The target was a cupin domain-containing protein from Alphaproteobacteria.

Target sequence: MPKLLGWTWEADEKPLLGHPETCPMHHTGYCMSGLLVVRMVESGEETPITKGDFFEIPPGHDAYVAGNERVEMILFEGPGAHP

Starting minibinder sequence: MEEEIESIEAILEEMLENLEKKKFRLIFVGDSDLSDEEKEKRKKRMKRLVKDFLKEALKSDDGAKWVKIVILDKKN

Predicted complex (target, then binder):
């Protein structure tokens, strides 16, 4: 998974999706370490996600790593991963 | 191996254990406009969906393909 090191929406996903301003994906997952701040772009609402959190992130967001640790998380991709 | 994370099955088992022992938080990004009652209903539904997902992934020979591990570094 070397390709996933240093991930940001801008560098790693935005170019692959034709440069939309925000992530169009619905994510469900679990945070294993670090602090990720997810921002709903239209409202400006920010939500911290950290170790031990299961999360659901709707489309229309971007995100950044906060704190001093890298973020490690698992995204659910298989059957039944989305509500 | 210090990557440890390559043992996806062990990680999924820990997640299921935490879910069943109620040692977890469920974070719904952007839910500020929902009532407390609607938040609780979504938490219950999400818990069931995640629990069923993890159980099915653990039963599958290819459960590791059901998840994607993402590592995000702070850019300096």
């Amino acid at each position: 998974m070397p390709k996933l090191l240093g991930w940001t929406w801008e560098a790693d996903e935005k170019p692959l999706l034709g440069h939309p301003e925000t992530c169009p994906m619905h994510h469900t997952g679990y945070c294993m370490s670090g602090l990720l701040v997810v921002r709903m772009v239209e409202s400006g609402e920010e939500t911290p996600i950290t170790k031990g959190d299961f999360f659901e992130i709707p489309p229309g967001h971007d995100a950044y790593v906060a704190g001093n640790e890298r973020v490690e998380m698992i995204l659910f991709e298989g059957p039944g991963a989305h509500p | 191996m210090e990557e440890e994370i390559e043992s996806i099955e062990a990680i999924l088992e820990e997640m299921l254990e935490n879910l069943e022992k109620k040692k977890f938080r469920l974070i719904f990004v952007g839910d500020s406009d929902l009532s407390d009652e609607e938040k609780e209903k979504r938490k219950k539904r999400m818990k069931r969906l995640v629990k069923d997902f993890l159980k099915e992934a653990l039963k599958s020979d290819d459960g590791a393909k059901w998840v994607k591990i993402v590592i995000l570094d702070k850019k300096n």

All structures and binding outcomes here were computational predictions, and none was measured.

## Mutant 1

With F24Y and K68E, the binder was predicted to grip the target about as well as the starting design, which remained the running best. Binder loop residue Y24 lay against target F54, as the phenylalanine had. On the binder's second strand, E68 kept the backbone hydrogen bond to target L75 and reached target W7 and W9, but its negative charge sat near target E77, possibly cancelling any gain.

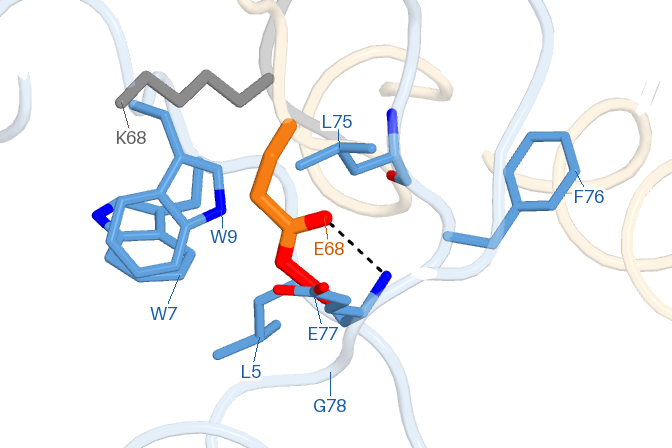
K68E near target W7, W9, L75 and E77, with the old side chain gray, the new one orange and target residues blue. Each close-up shows one of several predicted models, with close polar atoms joined by dashes; the description keeps to bonds found in a majority of the models.

## Mutant 2

With D73L and K74V in place, modelled binding was about the same as for the running best, and neither was kept. In the binder's tail, L73 gained a backbone hydrogen bond to target W7 and leaned on target R70. Binder V74 traded the lysine's hydrogen bond to the target G67 backbone for contact with target N68 and E69.

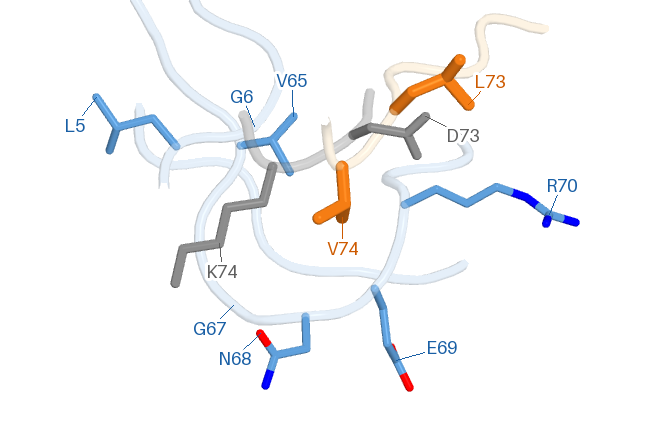
D73L and K74V beside target G67, N68, E69 and R70.

## Mutant 3

The M15L and K74A variant was predicted to bind far more tightly than the running best, and took its place. On the binder's first helix, L15 met the same target rings as the methionine: Y30, F54 and F76. Binder A74 exchanged the bond to target G67 for contact with target N68 and E69. On the binder's second helix, L49 gained target A81 and H82, and L54 gained target F76.

Valine at binder position 74 had made the same contacts without benefit, so the less flexible leucine may have mattered more, but neither replacement was tested alone.

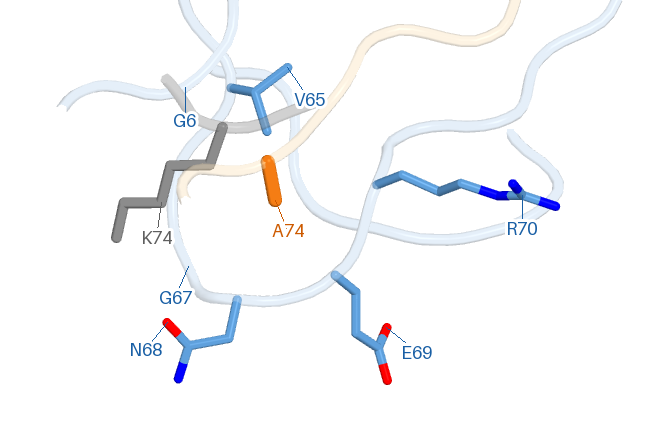
K74A beside target G67, N68 and E69.

## Mutant 4

With A10K and F28L, affinity was expected to stay put, and the running best was retained. Binder position 10, on the first helix, had no lasting target contact either way. On the first strand, L28 only grazed target E56, where the phenylalanine had rested, suggesting that this ring contributed little.

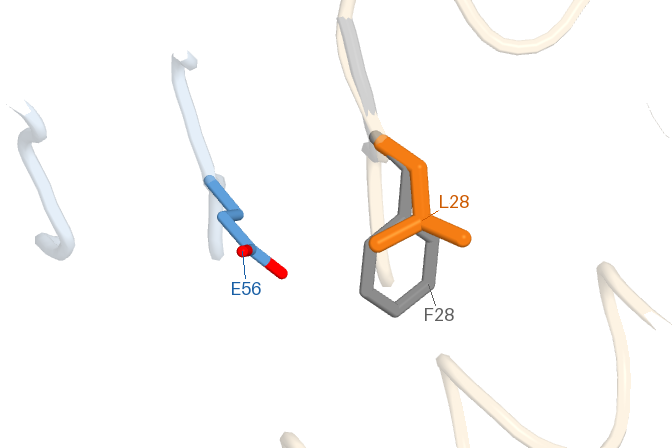
F28L beside target E56.

## Mutant 5

Our model estimated that V70W with K75V greatly diminished binding, so both were dropped. Binder W70 kept its second-strand contacts with target M73 and L75 and extended to target E13 and H27. In the tail, V75 held target L5 but lost L4, while binder L49 parted from target A81, H82 and P83. The bulky tryptophan may have disturbed the binder's seating despite its added contacts.

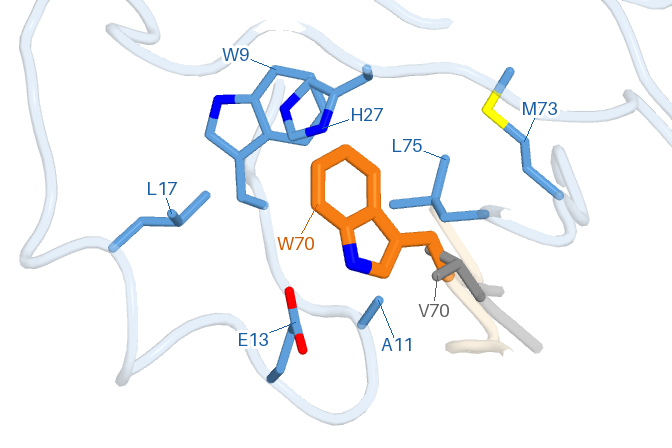
V70W among target E13, H27, M73 and L75.

## Mutant 6

Computationally, the binder carrying F24H and R42L bound comparably to the running best, which stood. Binder H24 still offered a ring to target F54. On the second helix, L42 gave up the arginine's salt bridge to target E56, but binder R45 formed one instead, which probably compensated.

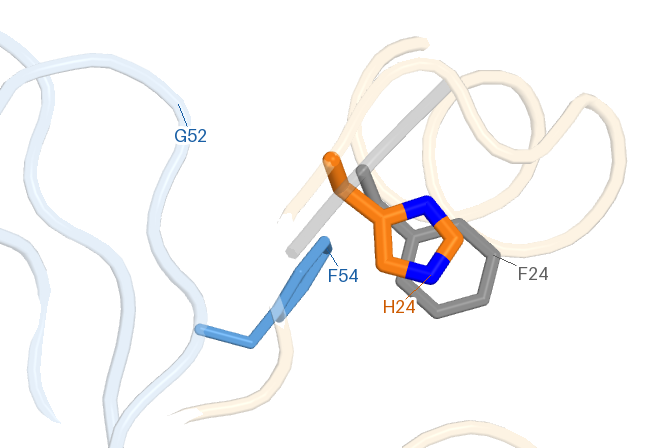
F24H beside target G52 and F54.

## Mutant 7

With L19K and R25Q, the binder was predicted to grip the target far worse, and the pair was discarded. On the first helix, K19 lost the leucine's hydrophobic contact with target F54. On the first strand, Q25 still paired with the target backbone but lost the arginine's packing and salt bridge with target D53. Either loss could have explained the drop.

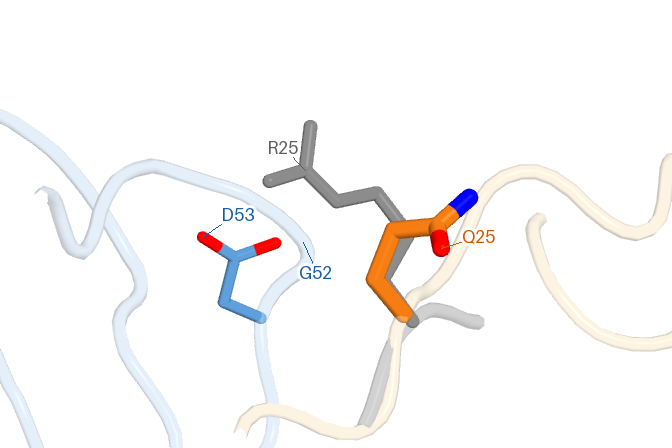
R25Q beside target G52 and D53.

## Mutant 8

With R25K and F53S in place, computed binding was weaker than for the running best, and neither was kept. Binder K25 preserved the positive charge but not the salt bridge to target D53, suggesting that arginine's reach and shape mattered. On the binder's second helix, S53 touched only target F76, whereas the phenylalanine had also covered target G78, P79 and A81.

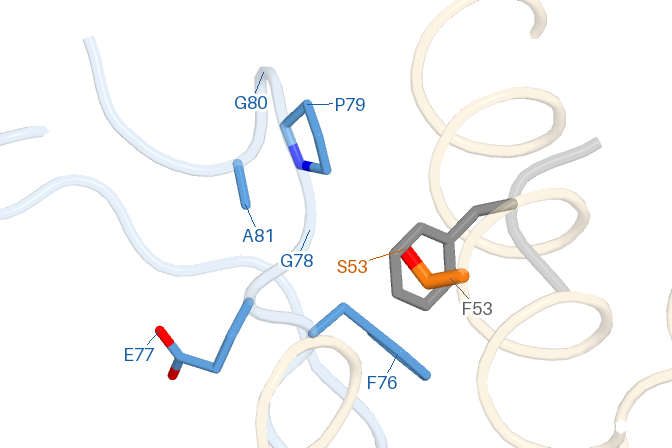
F53S beside target F76, G78, P79 and A81.

## Mutant 9

The F53M and N76Q variant was modelled as binding less tightly than the running best and was set aside. Binder M53 retained target F76, G78 and A81 but not P79, and a flexible chain may have been a poor substitute for a flat ring. At the binder's end, Q76 lost the backbone hydrogen bond to target K3, another possible cost.

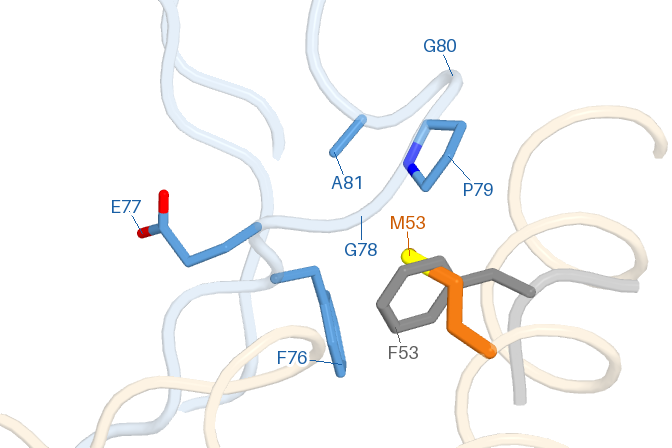
F53M beside target F76, G78, P79 and A81.

## Mutant 10

With S32N and N76S, affinity was expected to hold roughly steady, so the running best was unchanged. Binder loop residue N32 kept the serine's hydrogen bond to target E45 and added packing there. Binder S76 preserved the backbone bond to target K3 and added further contact with it. Both sites appeared to tolerate another small polar side chain.

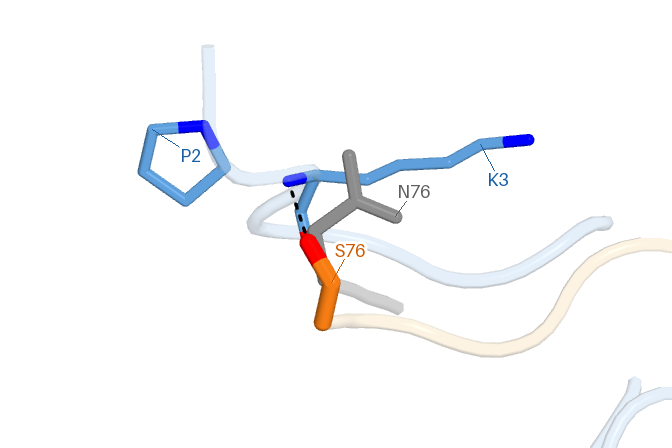
N76S beside target P2 and K3.

## Mutant 11

Our model estimated that L49E with F53R sharply diminished binding, and both were rejected. Binder E49 lost the leucine's hold on target A81, H82 and P83. Binder R53 touched target F76 and hydrogen-bonded to its backbone, but no longer covered target G78, P79 or A81. Charged side chains probably suited this largely nonpolar stretch poorly.

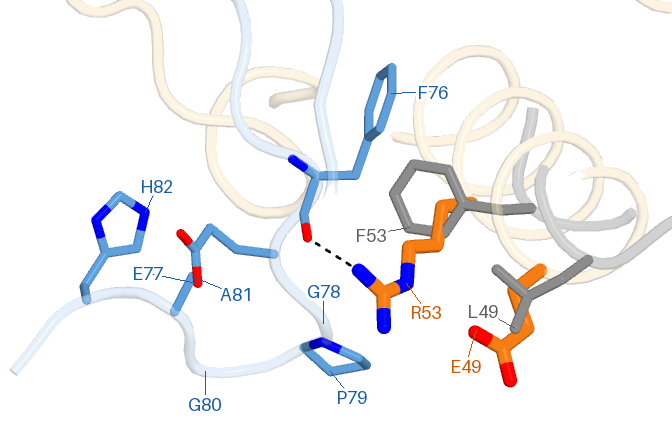
L49E and F53R near target F76, P79, A81 and H82.

## Mutant 12

Computationally, the binder carrying K68M and D73Y bound very unfavorably compared with the running best and was not taken forward. Binder M68 rested on target L75 instead of E77, with backbone bonds to both. Binder Y73 lay against target R70 but lacked the backbone bond to target W7 that the aspartate made in the running best. The whole binder shifted and its L49 left the target's tail, so the cost may have extended beyond the replaced sites.

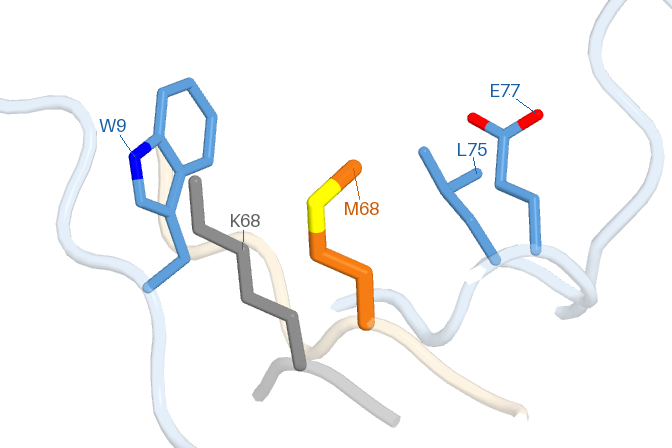
K68M beside target W9, L75 and E77.

## Mutant 13

With L15Y and D73K, the predicted grip on the target was far worse, and the running best stayed. Binder Y15 touched target Y30 and F54 but not F76, and may have been too bulky for the leucine's place. Binder K73 lost the backbone bond to target W7, as tyrosine had, whereas the tolerated leucine of mutant 2 had formed it.

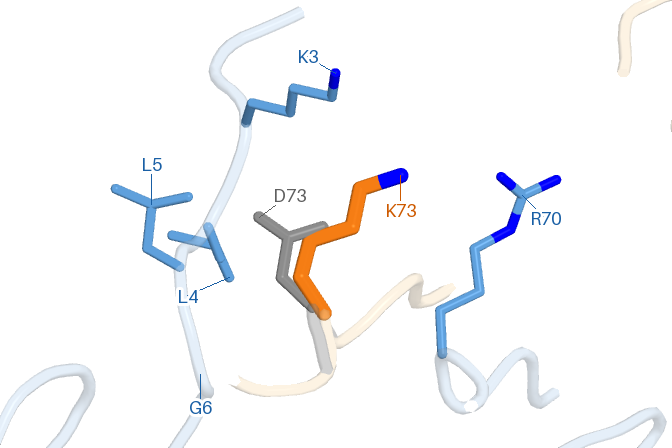
D73K near target L5, G6 and R70.

## Mutant 14

With I27N and K75L in place, modelled binding was much weaker than for the running best, and both were dropped. On the first strand, N27 kept the isoleucine's contacts and added hydrogen bonds to target D53 and the target P48 backbone. Binder L75 touched target L4 and L5 as the lysine had, while binder L49 again left the target's tail. Placing a polar amide against target F55 plausibly cost more than the new bonds repaid.

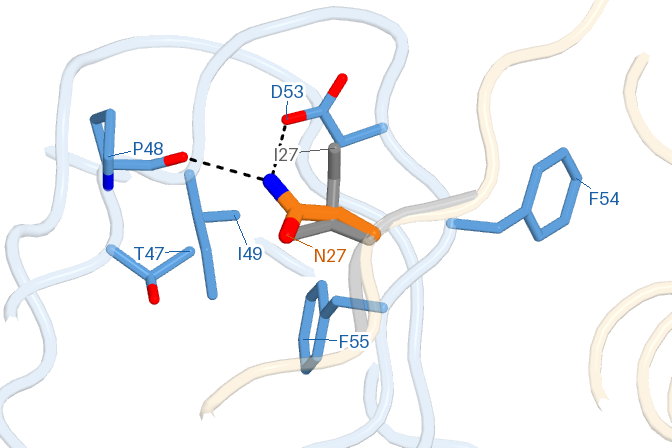
I27N among target P48, D53 and F55.

## Mutant 15

The V29F and K75V variant was computed to bind less tightly than the running best and was not kept. Binder loop residue F29 occupied the valine's patch of target V38, M40, T47, I57 and P58 and reached target I49, but lost the backbone bond to target E56. The larger ring may have pushed the backbones apart. Binder V75 retained target L4 and L5, although neighboring N76 lost its bond to target K3.

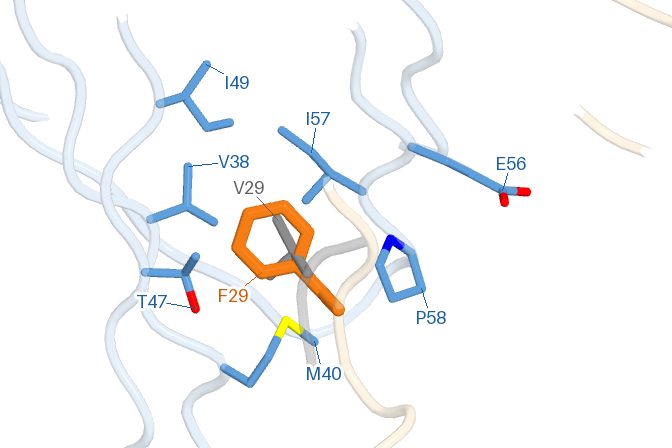
V29F among target V38, M40, I49, E56 and I57.

## Mutant 16

With L15P and N76L, affinity was expected to fall steeply, and the pair was discarded. Binder P15 had no lasting contact with the target rings that leucine had touched, and binder L19 lost target F54. Binder L76 kept the backbone bond to target K3. Proline, which lacks the amide hydrogen that a helix relies on, was therefore the likelier cause.

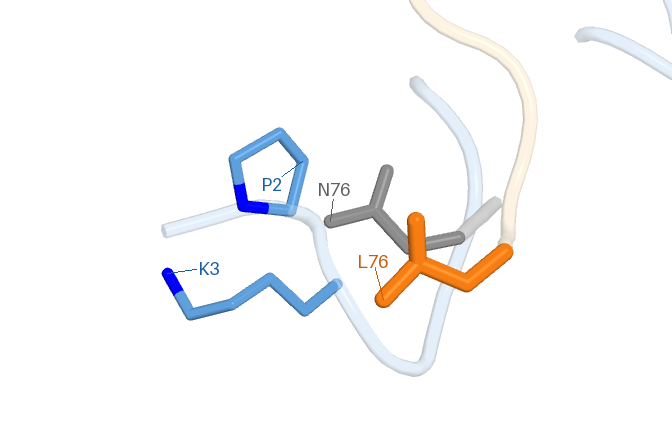
N76L beside target P2 and K3.

## Mutant 17

Our model estimated that E3I with L26Y boosted binding, and this mutant became the running best. Binder position 3, near the chain's start, had no lasting target contact before or after. First-strand Y26 lay on target F54, as the leucine had. Binder F24 gained target Y30 and binder M46 gained target F54 and F55, while binder L15 lost target F54 and F76. Ring-to-ring packing by Y26 may have helped, but these mixed changes did not clearly explain the gain.

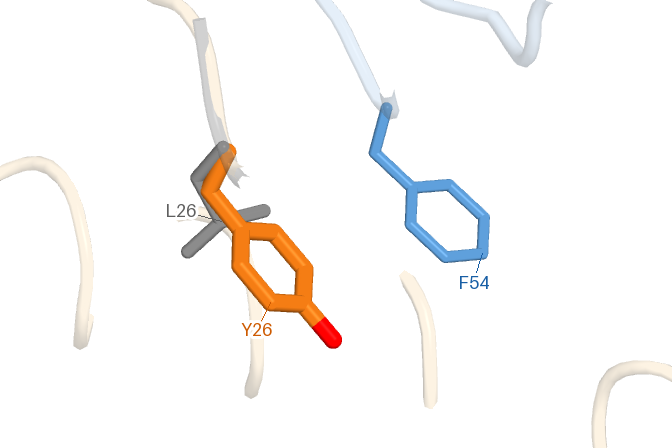
L26Y beside target F54.

## The overall best design

Mutant 17 was the overall best. It carried E3I, M15L, L26Y and K74A and was predicted to bind far better than the start.

Final sequence: MEIEIESIEAILEELLENLEKKKFRYIFVGDSDLSDEEKEKRKKRMKRLVKDFLKEALKSDDGAKWVKIVILDAKN

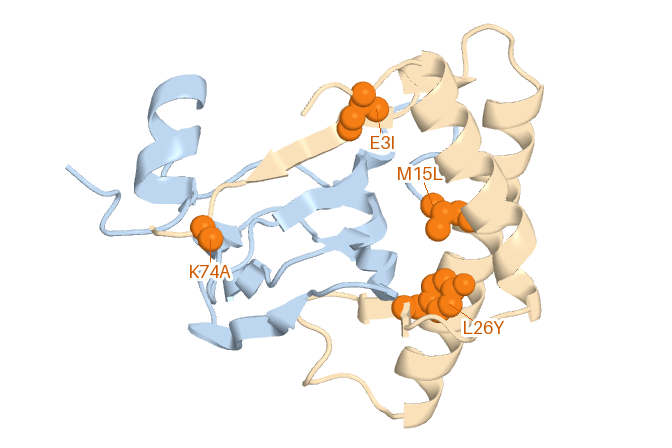
The final complex, with the target pale blue, the binder pale orange and side chains that differ from the start as orange spheres.

The predictions favored a binder that paired backbones with the target at two places: binder 25, 27 and 29 along target G52 to E56, and binder 66 to 72 along target V71 to G78. Backbone bonds from binder 73 and 76 to target W7 and K3 extended this hold.

Because replacements came in pairs, side-chain preferences remained inferences. Around target Y30 and F54, the predictions favored leucine at binder 15 and 19 and tyrosine at 26. They also favored binder R25 opposite target D53, hydrophobic binder I27 against target F55, and compact valines at binder 29 and 70. Binder L49 and aromatic F53 supplied nonpolar cover for the target stretch from F76 to P83. Binder 10, 24, 28, 32 and 42 tolerated the replacements tried.

The predictions disfavored designs with charged or polar residues at binder 19, 27, 49 or 53, large rings at 15, 29, 70 or 73, or proline in the first helix. Extra contacts did not ensure better predicted binding, particularly when backbone pairing or nonpolar packing was lost in exchange.